Scientist: Which surface does this antibody Fv cover on its target, the DUF6869 domain-containing protein from Lysobacter?

The target sequence is: MSASDPKRTWVKAMPDQQPPMAEIAGAYVAALRSGTNYSHARFDPIDCWLDDRWDDLWLLIQSVSDLPEEIDSLTLATVAAGPLESLLSKAPASYADQVLAAARRSPRLAKMLTGVWPSSIAPETWIRVVEFCRKVPHPIDGTYQY

The starting design is: VH: QVQLQQSGADLVRPGASVKLSCTASGFDIRLSAIHWVKQRPEQGLEWIGRILLLKSSIKYAPKFQDKATLTADTSSNTAYLQLSSLTSEDTAVYYCGRGNSIDSWGQGTTLTVSS VL: DIVMTQSQKLMSTSVGDRVSITCKASQIVYIYLAWYQQKPGQSPKPLIYLIFLRFTGVPDRFTGSGSGTDFTLTINNVQSDDLADYFCLQNYNGIITFGAGTKLELK

Structure prediction before any mutation:
């Protein structure tokens, strides 16, 4: 029996041959809506967080935001409380600038951002997020009262 | 409009258990933390715990870990506080509240434990 | 446990005055500090969160300030409707503790 797991090594070895992120985002959302765990041989959102691949995680979040289909509030809240919150709490602070700038241009991303929890997000960043979210016209139900 | 409607006043005997309810309207309880708070006139406000279904997370204040059980029923959009082994110290008003910084409070449920 | 101390249990004031109610945390709670108003027989009413942000519908004569462990709720131009109990709440790490409250009454 091999001492290594070639499935995990293979996923990391193919960044320039990854499927389009739109396809990955679609599969991820479908898994969340059906209550199943998403896992893909070439891309796993949990690996992005564990391996500090913040650009990949941020691209996934943007790709979910750009999907053509409707996305229900529970699914948006799940992406907000998982990947987006992890990005804001653990990635370099410059990602908060990118998230806020993108949310100004994307109603769905703006709505998603209202579902983020304060967790371990730096206090200065959290104030900026709350100030933005207070102005979002259609926040996720059951989040901050703005 | 966000609202939290709590169950009516209850009178129970020492040693019994009681289950207090908090029904939400205007939001889905899966998307918000639901807190429970005890208030006695001379003791002020005490946080019991909170349930956050989206993150599969339940937290209790240490003094309530063996007293309180938090549950929820998503089909009725209702959160529950169960209190066990009731004593006169459990006589209080119990509130539910929602959100990270509690932005909405229920009207309170008066529990009287009387021998 | 983070202990929240409101050293003034009772404060007397007059309509039109400026009142400052203080709250001290036993350890740093960063920005996770809120203020509530409560009248007898009523549930608490939210005033301020994240030290200085007002909840929807709260008049701008209510302001919050402070940092770290020392926090203040200031009521400018006190109205008779402001006579109530005021308490702070900290929510650092998702664990809530409350101050014991400060009662505001007329002279």
């Amino acid at each position: 029996m091999s001492a290594s797991d070639p499935k995990r090594t293979w996923v990391k070895a193919m960044p320039d041959q990854q499927p389009p992120m739109a396809e990955i985002a679609g599969a991820y959302v479908a898994a969340l809506r059906s209550g199943t765990n998403y896992s893909h041989a070439r891309f796993d959102p949990i690996d992005c967080w564990l391996d500090d691949r913040w650009d990949d995680l941020w691209l996934l979040i943007q790709s979910v935001s750009d999907l053509p289909e409707e996305i229900d509030s529970l699914t948006l809240a799940t992406v907000a409380a998982g990947p987006l919150e992890s990005l804001l709490s653990k990635a370099p602070a410059s990602y908060a600038d990118q998230v806020l700038a993108a949310a100004r241009r994307s109603p769905r991303l703006a709505k998603m951002l209202t579902g983020v929890w304060p967790s371990s997000i730096a206090p200065e960043t959290w104030i900026r997020v709350v100030e933005f979210c207070r102005k979002v016209p259609h926040p996720i139900d059951g989040t901050y009262q703005y | 409009q966000v609202q939290l409607q709590q169950s009516g006043a209850d009178l129970v005997r020492p040693g019994a258990s009681v289950k207090l309810s908090c029904t939400a309207s205007g939001f889905d309880i899966r998307l918000s933390a639901i807190h429970w708070v005890k208030q006695r006139p001379e003791q002020g406000l005490e946080w019991i715990g909170r349930i956050l279904l989206l993150k599969s997370s339940i937290k209790y204040a240490p003094k309530f870990q063996d007293k309180a059980t938090l549950t929820a029923d998503t089909s009725s959009n209702t959160a529950y506080l169960q209190l066990s082994s009731l004593t006169s110290e459990d006589t209080a008003v119990y509130y539910c509240g929602r959100g990270n910084s509690i932005d909405s409070w229920g009207q309170g449920t008066t529990l009287t434990v009387s021998s | 446990d983070i202990v929240m101390t409101q050293s003034q249990k009772l404060m007397s004031t007059s309509v039109g005055d400026r009142v400052s109610i203080t709250c001290k945390a036993s350890q740093i709670v960063y920005i996770y500090l809120a203020w509530y108003q409560q009248k007898p027989g009523q549930s608490p009413k939210p005033l301020i969160y994240l030290i200085f942000l007002r909840f929807t519908g709260v008049p701008d004569r209510f302001t919050g300030s402070g940092s770290g462990t020392d926090f203040t709720l200031t009521i400018n131009n006190v109205q008779s409707d402001d006579l109530a109990d005021y308490f702070c709440l900290q929510n650092y790490n998702g664990i809530i503790t409350f101050g014991a409250g400060t009662k505001l009454e007329l002279k």

Colleague: It covers several helical stretches, a tryptophan-bearing loop and the C-terminal tail. The structures and effects on binding all come from a prediction model, so they are presumably sensible estimates, but none is measured. Binder residues carry H: or L: for the heavy or light chain, target residues have no prefix, and numbering is sequential along each chain.

Scientist: What does L:Tyr30Glu do in CDR-L1?

Colleague: Predicted affinity is much higher, and the change enters the parent sequence, our running best. Both side chains lie against Pro123, so that contact doesn't explain the gain. Elsewhere, H:Val2 meets Thr143, H:Asp103 shifts from Gln145 to Tyr146, and L:Thr56 gains a hydrogen bond to Tyr146.

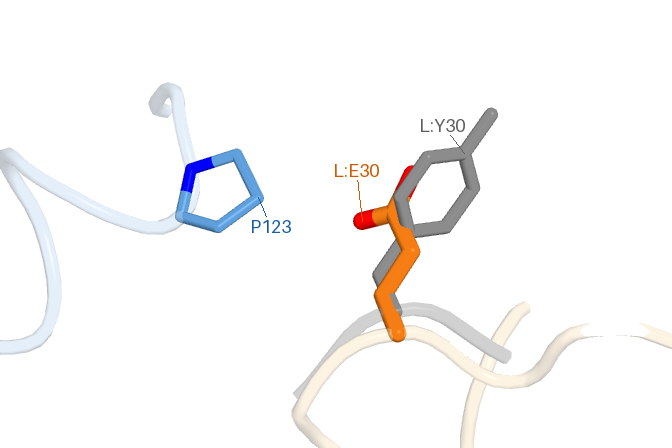
L:Tyr30Glu beside Pro123, with the old side chain gray, the new one orange and target residues blue. These views use one predicted model apiece and draw its polar contacts as dashes; the text follows the consensus of the predictions, so the two can differ.

Scientist: And L:Phe55His, in CDR-L2?

Colleague: This candidate ranks better and becomes the parent sequence. Phenylalanine rests on Tyr146, whereas histidine has no lasting target contact. H:Asn100 and H:Asp103 now engage Tyr146, and H:Arg98 bonds to the Thr143 backbone, although L:Thr56 loses its new bond. The smaller, more polar ring may let the tail settle against the heavy chain.

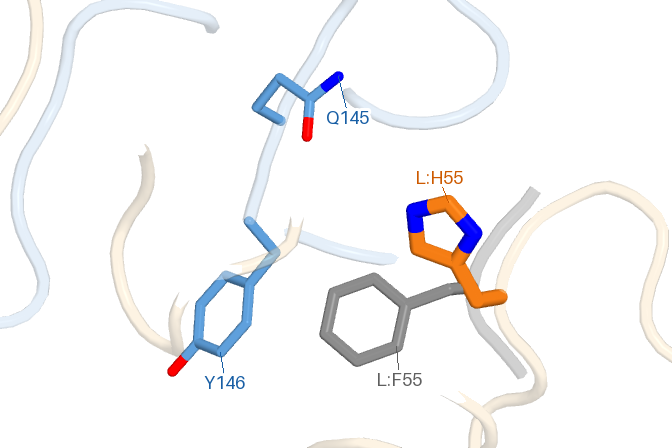
L:Phe55His with Gln145 and Tyr146.

Scientist: How about H:Leu52Phe in CDR-H2?

Colleague: Predicted binding is essentially unchanged, so leucine stays. Either residue presses against Trp117, while H:Ala33 loses its contact with that ring. The larger hydrophobic group seems to offer no net benefit.

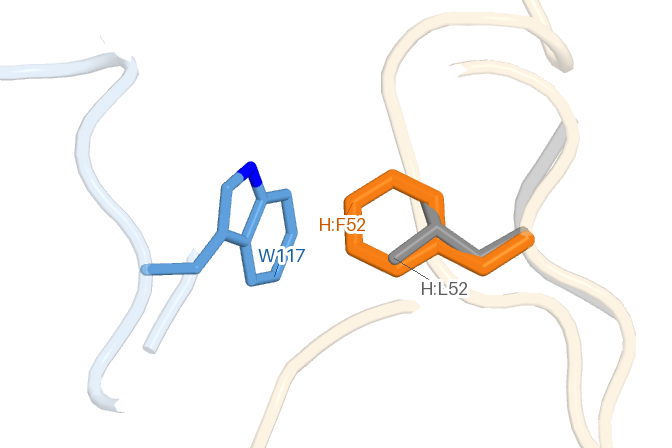
H:Leu52Phe beside Trp117.

Scientist: What happens with L:Leu50Tyr in CDR-L2?

Colleague: It ranks far worse. Leucine nestles against Trp126, Val130 and Tyr146, but with tyrosine the antibody sits differently, and the ring meets the target's Leu32 and Thr78. It is probably too bulky for the original site.

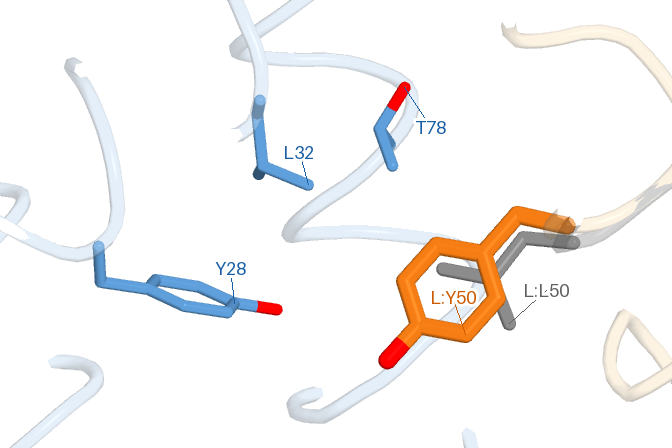
L:Leu50Tyr with target Tyr28, Leu32 and Thr78, the old binder overlaid on the new pose.

Scientist: And L:Leu50Gln at the same position?

Colleague: Predicted binding is greatly reduced, and no reliable placement emerges. Glutamine is closer to leucine in size, but its amide would face a hydrophobic patch. Together, these candidates suggest a need for both moderate size and nonpolar character.

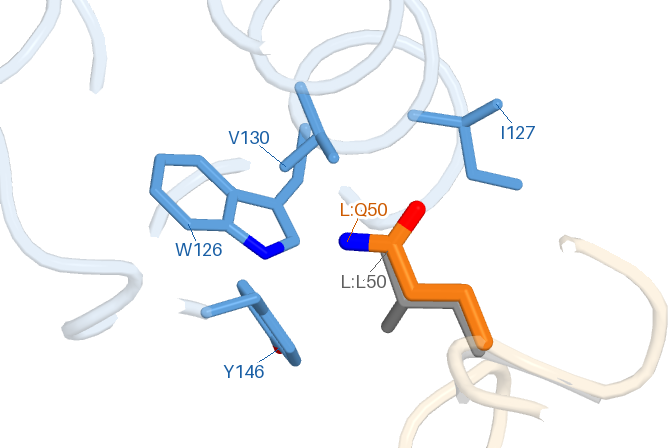
L:Leu50Gln overlaid on the earlier pose, with Trp126, Ile127, Val130 and Tyr146.

Scientist: What about L:Tyr32Phe in CDR-L1?

Colleague: It is a much poorer predicted binder. Tyrosine only grazes Pro118, Ile121, Trp126 and Tyr146, while phenylalanine settles on Pro118. CDR-H1 trades contacts with Asp141 for others with Gly142 and Leu74, and H:Lys55 loses its hydrogen bond to Ser119. The hydroxyl appears to matter, though the local contacts don't show why.

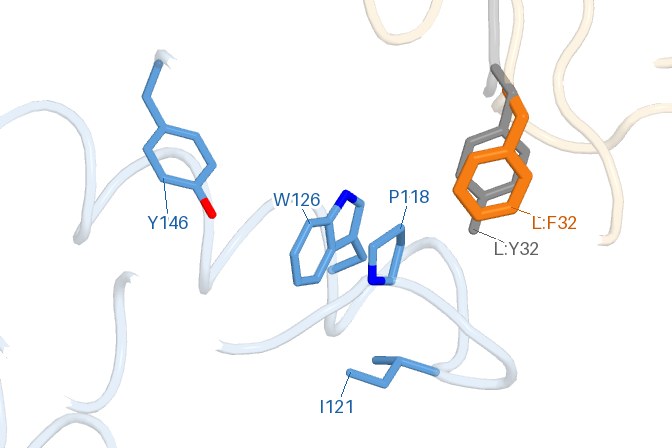
L:Tyr32Phe among Pro118, Ile121, Trp126 and Tyr146.

Scientist: How does H:Arg98Lys fare in CDR-H3?

Colleague: Predicted affinity is lower. Lysine keeps the salt bridge to Asp141 but hydrogen-bonds to Gln145 instead of the Thr143 backbone. CDR-H1 contacts with Asp141 also go, as does the H:Asp103 bond to Tyr146. Charge alone apparently cannot replace arginine's broad, hydrogen-donating guanidinium group.

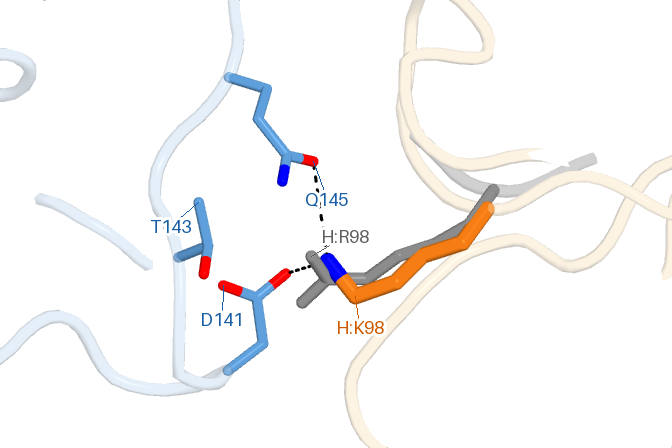
H:Arg98Lys with Asp141, Thr143 and Gln145.

Scientist: And H:Leu31Ile in CDR-H1?

Colleague: That ranks worse. Both isomers touch Ser73 and Leu74, but isoleucine exchanges Asp141 for Ala77 and Ile140, and H:Asp103 loses its bond to the Tyr146 backbone. Branching nearer the main chain may fit less well, despite the added hydrophobic contacts.

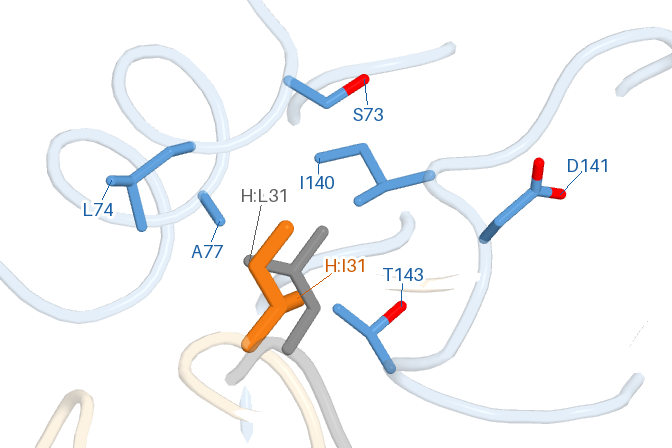
H:Leu31Ile with Ser73, Leu74, Ala77, Ile140 and Asp141.

Scientist: What does H:Asn100Val do in CDR-H3?

Colleague: Predicted binding is improved, and valine joins the parent sequence. It keeps asparagine's contacts with Trp117 and Pro118, swaps Tyr146 for Thr143 and Tyr144, and forms a backbone-to-backbone hydrogen bond with Thr143. L:Ile31 also reaches Trp126. A compact nonpolar group plausibly suits these ring-rich surroundings, outweighing the bonds that H:Arg98 and H:Asp103 lose to the tail.

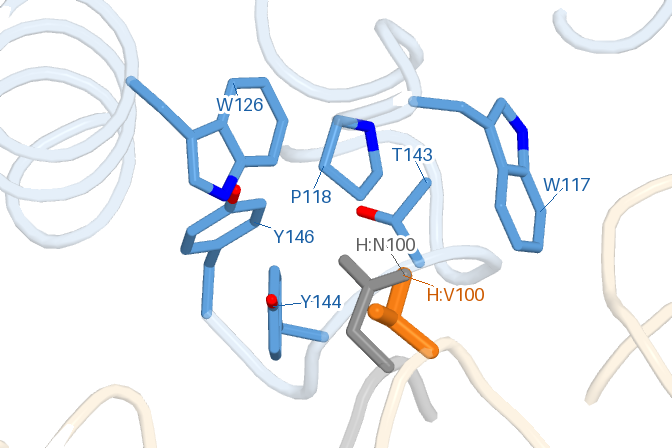
H:Asn100Val with Trp117, Pro118, Thr143, Tyr144 and Tyr146.

Scientist: On that parent sequence, what about H:Leu31Gln?

Colleague: It ranks far worse, and the antibody cannot be placed with confidence. Leucine now lies against Leu74 and Ile140, greasy partners that a polar amide probably suits poorly.

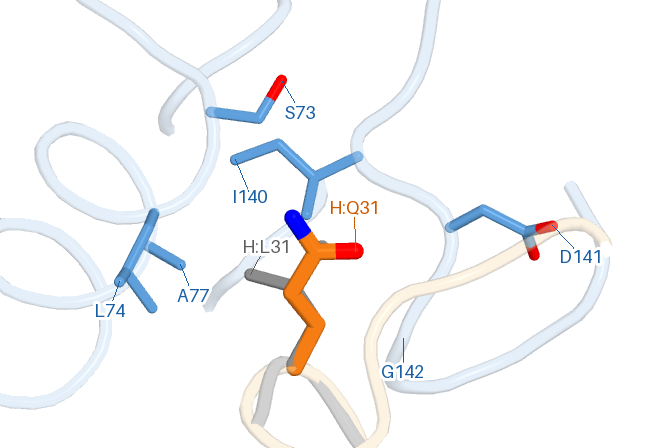
H:Leu31Gln overlaid on the earlier pose, with Ser73, Leu74, Ala77 and Ile140.

Scientist: And H:Asp103Gln in CDR-H3?

Colleague: It ranks about level, so aspartate stays. Aspartate touches Gln145 and bonds to its backbone, whereas glutamine leans on Tyr146. H:Arg98 regains its bond to Thr143, and L:Leu53 meets Glu131. These trades seem to balance, suggesting that the negative charge is dispensable.

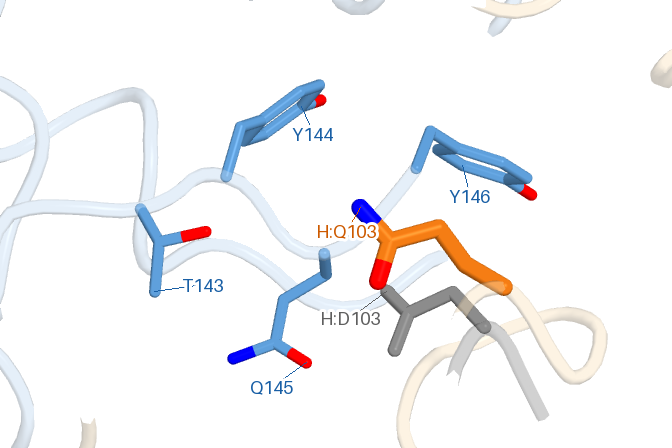
H:Asp103Gln with Thr143, Tyr144, Gln145 and Tyr146.

Scientist: What comes of L:Leu53Pro in CDR-L2?

Colleague: Predicted affinity is much lower. Leucine lies along Arg134, but proline finds no steady partner. L:Ile31 also leaves Trp126, and L:Phe52 leaves Ile127. Proline's constrained backbone may distort the loop and disturb its neighbours.

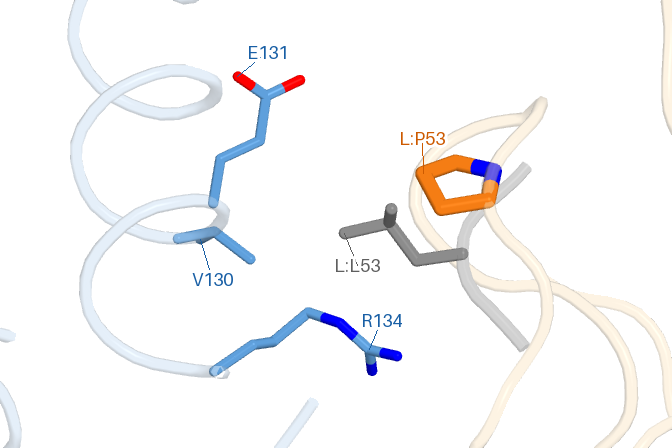
L:Leu53Pro with Val130, Glu131 and Arg134.

Scientist: How about H:Ser32Asp in CDR-H1?

Colleague: This candidate is a far poorer predicted binder, with no dependable bound arrangement. Serine sits against Gly142 and hydrogen-bonds to its backbone. Aspartate is larger, normally cannot donate a side-chain hydrogen bond, and might be repelled by nearby Asp141.

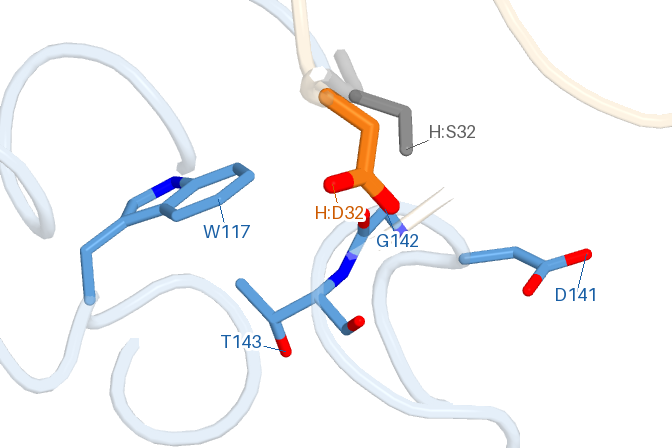
H:Ser32Asp overlaid on the earlier pose, with Trp117, Asp141, Gly142 and Thr143.

Scientist: And H:Arg30Lys in the same loop?

Colleague: Predicted binding is sharply reduced, and the antibody's position becomes uncertain. Arginine rests on Leu74. Since lysine retains both the charge and a long side chain, that contact doesn't account for so large a drop.

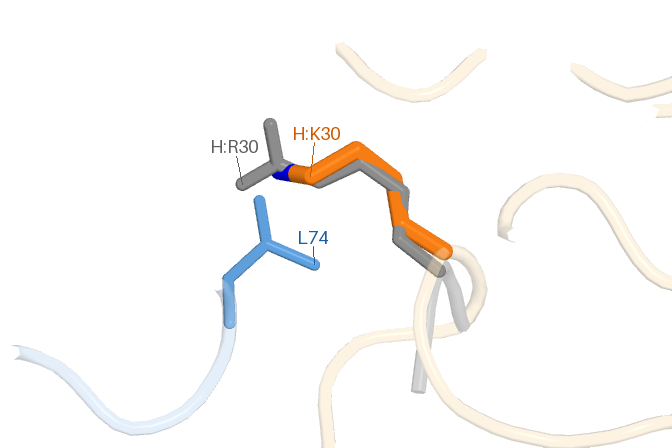
H:Arg30Lys overlaid on the earlier pose, with Leu74.

Scientist: What about the framework change L:Tyr49Ala?

Colleague: It ranks much worse. Tyrosine hydrogen-bonds to Arg134 and lies against Tyr144, while alanine touches Tyr146 instead. L:Phe52 loses Ile127, and new tail contacts from H:Arg98, L:His55 and L:Thr56 fail to compensate. The ring and hydroxyl likely serve to bridge helix and tail.

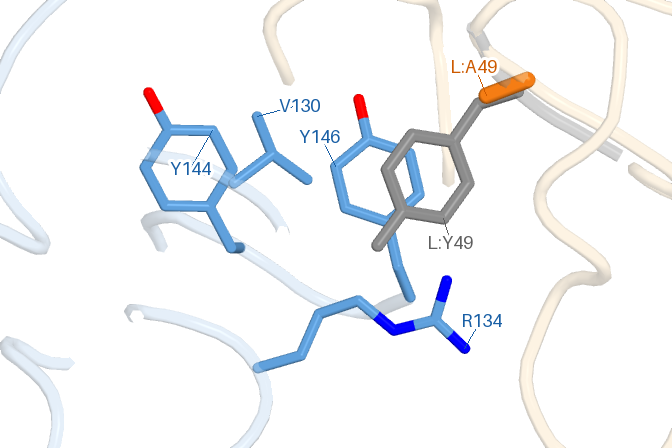
L:Tyr49Ala with Val130, Arg134, Tyr144 and Tyr146.

Scientist: And H:Arg98Gly, back in CDR-H3?

Colleague: Predicted affinity is far lower. Arginine holds Asp141 through a salt bridge and a hydrogen bond to its backbone, while glycine makes no persistent contact. H:Phe27 gains Gly142, but H:Lys55 loses Ser119. Lysine's milder penalty earlier suggests that both charge and arginine's shape contribute.

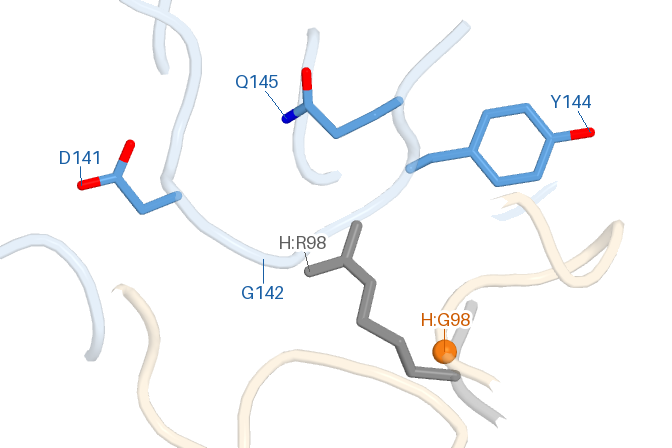
H:Arg98Gly with Asp141, Gly142, Tyr144 and Gln145.

Scientist: Which candidate is best overall?

Colleague: The one carrying L:Tyr30Glu + L:Phe55His + H:Asn100Val. It ranks far better than the start, and its interface is confidently predicted.

Its sequence is: VH: QVQLQQSGADLVRPGASVKLSCTASGFDIRLSAIHWVKQRPEQGLEWIGRILLLKSSIKYAPKFQDKATLTADTSSNTAYLQLSSLTSEDTAVYYCGRGVSIDSWGQGTTLTVSS VL: DIVMTQSQKLMSTSVGDRVSITCKASQIVEIYLAWYQQKPGQSPKPLIYLIFLRHTGVPDRFTGSGSGTDFTLTINNVQSDDLADYFCLQNYNGIITFGAGTKLELK

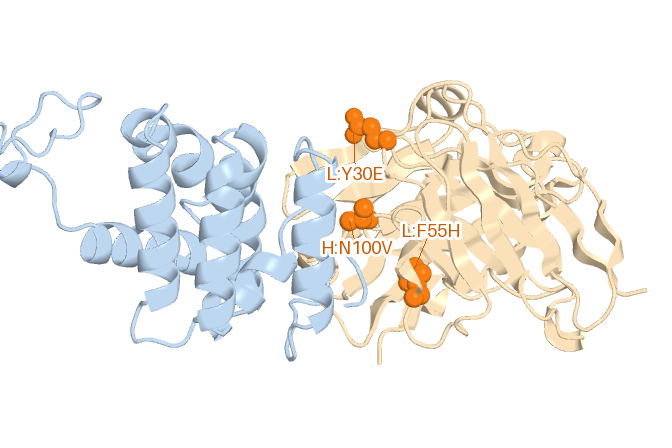
The whole final complex, with the target pale blue, the binder pale orange and the changed side chains as orange spheres.

Scientist: So what does this target want from a binder?

Colleague: The predictions favor nonpolar side chains of fitting shape: H:Val100 against Trp117, Pro118 and Tyr144, L:Leu50 against Trp126 and Val130, and H:Leu31 against Leu74 and Ile140. Around them, they favor specific polar partners: H:Arg98 for Asp141, little H:Ser32 for the Gly142 backbone, and L:Tyr49 for Arg134, with L:Leu53 alongside. H:Lys55 pairs with Glu85, though no change tests it.

They also prefer glutamate at L:30 and histidine at L:55 to the original aromatics, and tolerate phenylalanine at H:52 or glutamine at H:103. They argue against polar amides at L:50 and H:31, extra bulk at L:50, an acid at H:32, proline at L:53, and trimming H:Arg98 or L:Tyr49. Even conservative replacements of H:Arg30, H:Leu31, H:Arg98 and L:Tyr32 reduce predicted binding.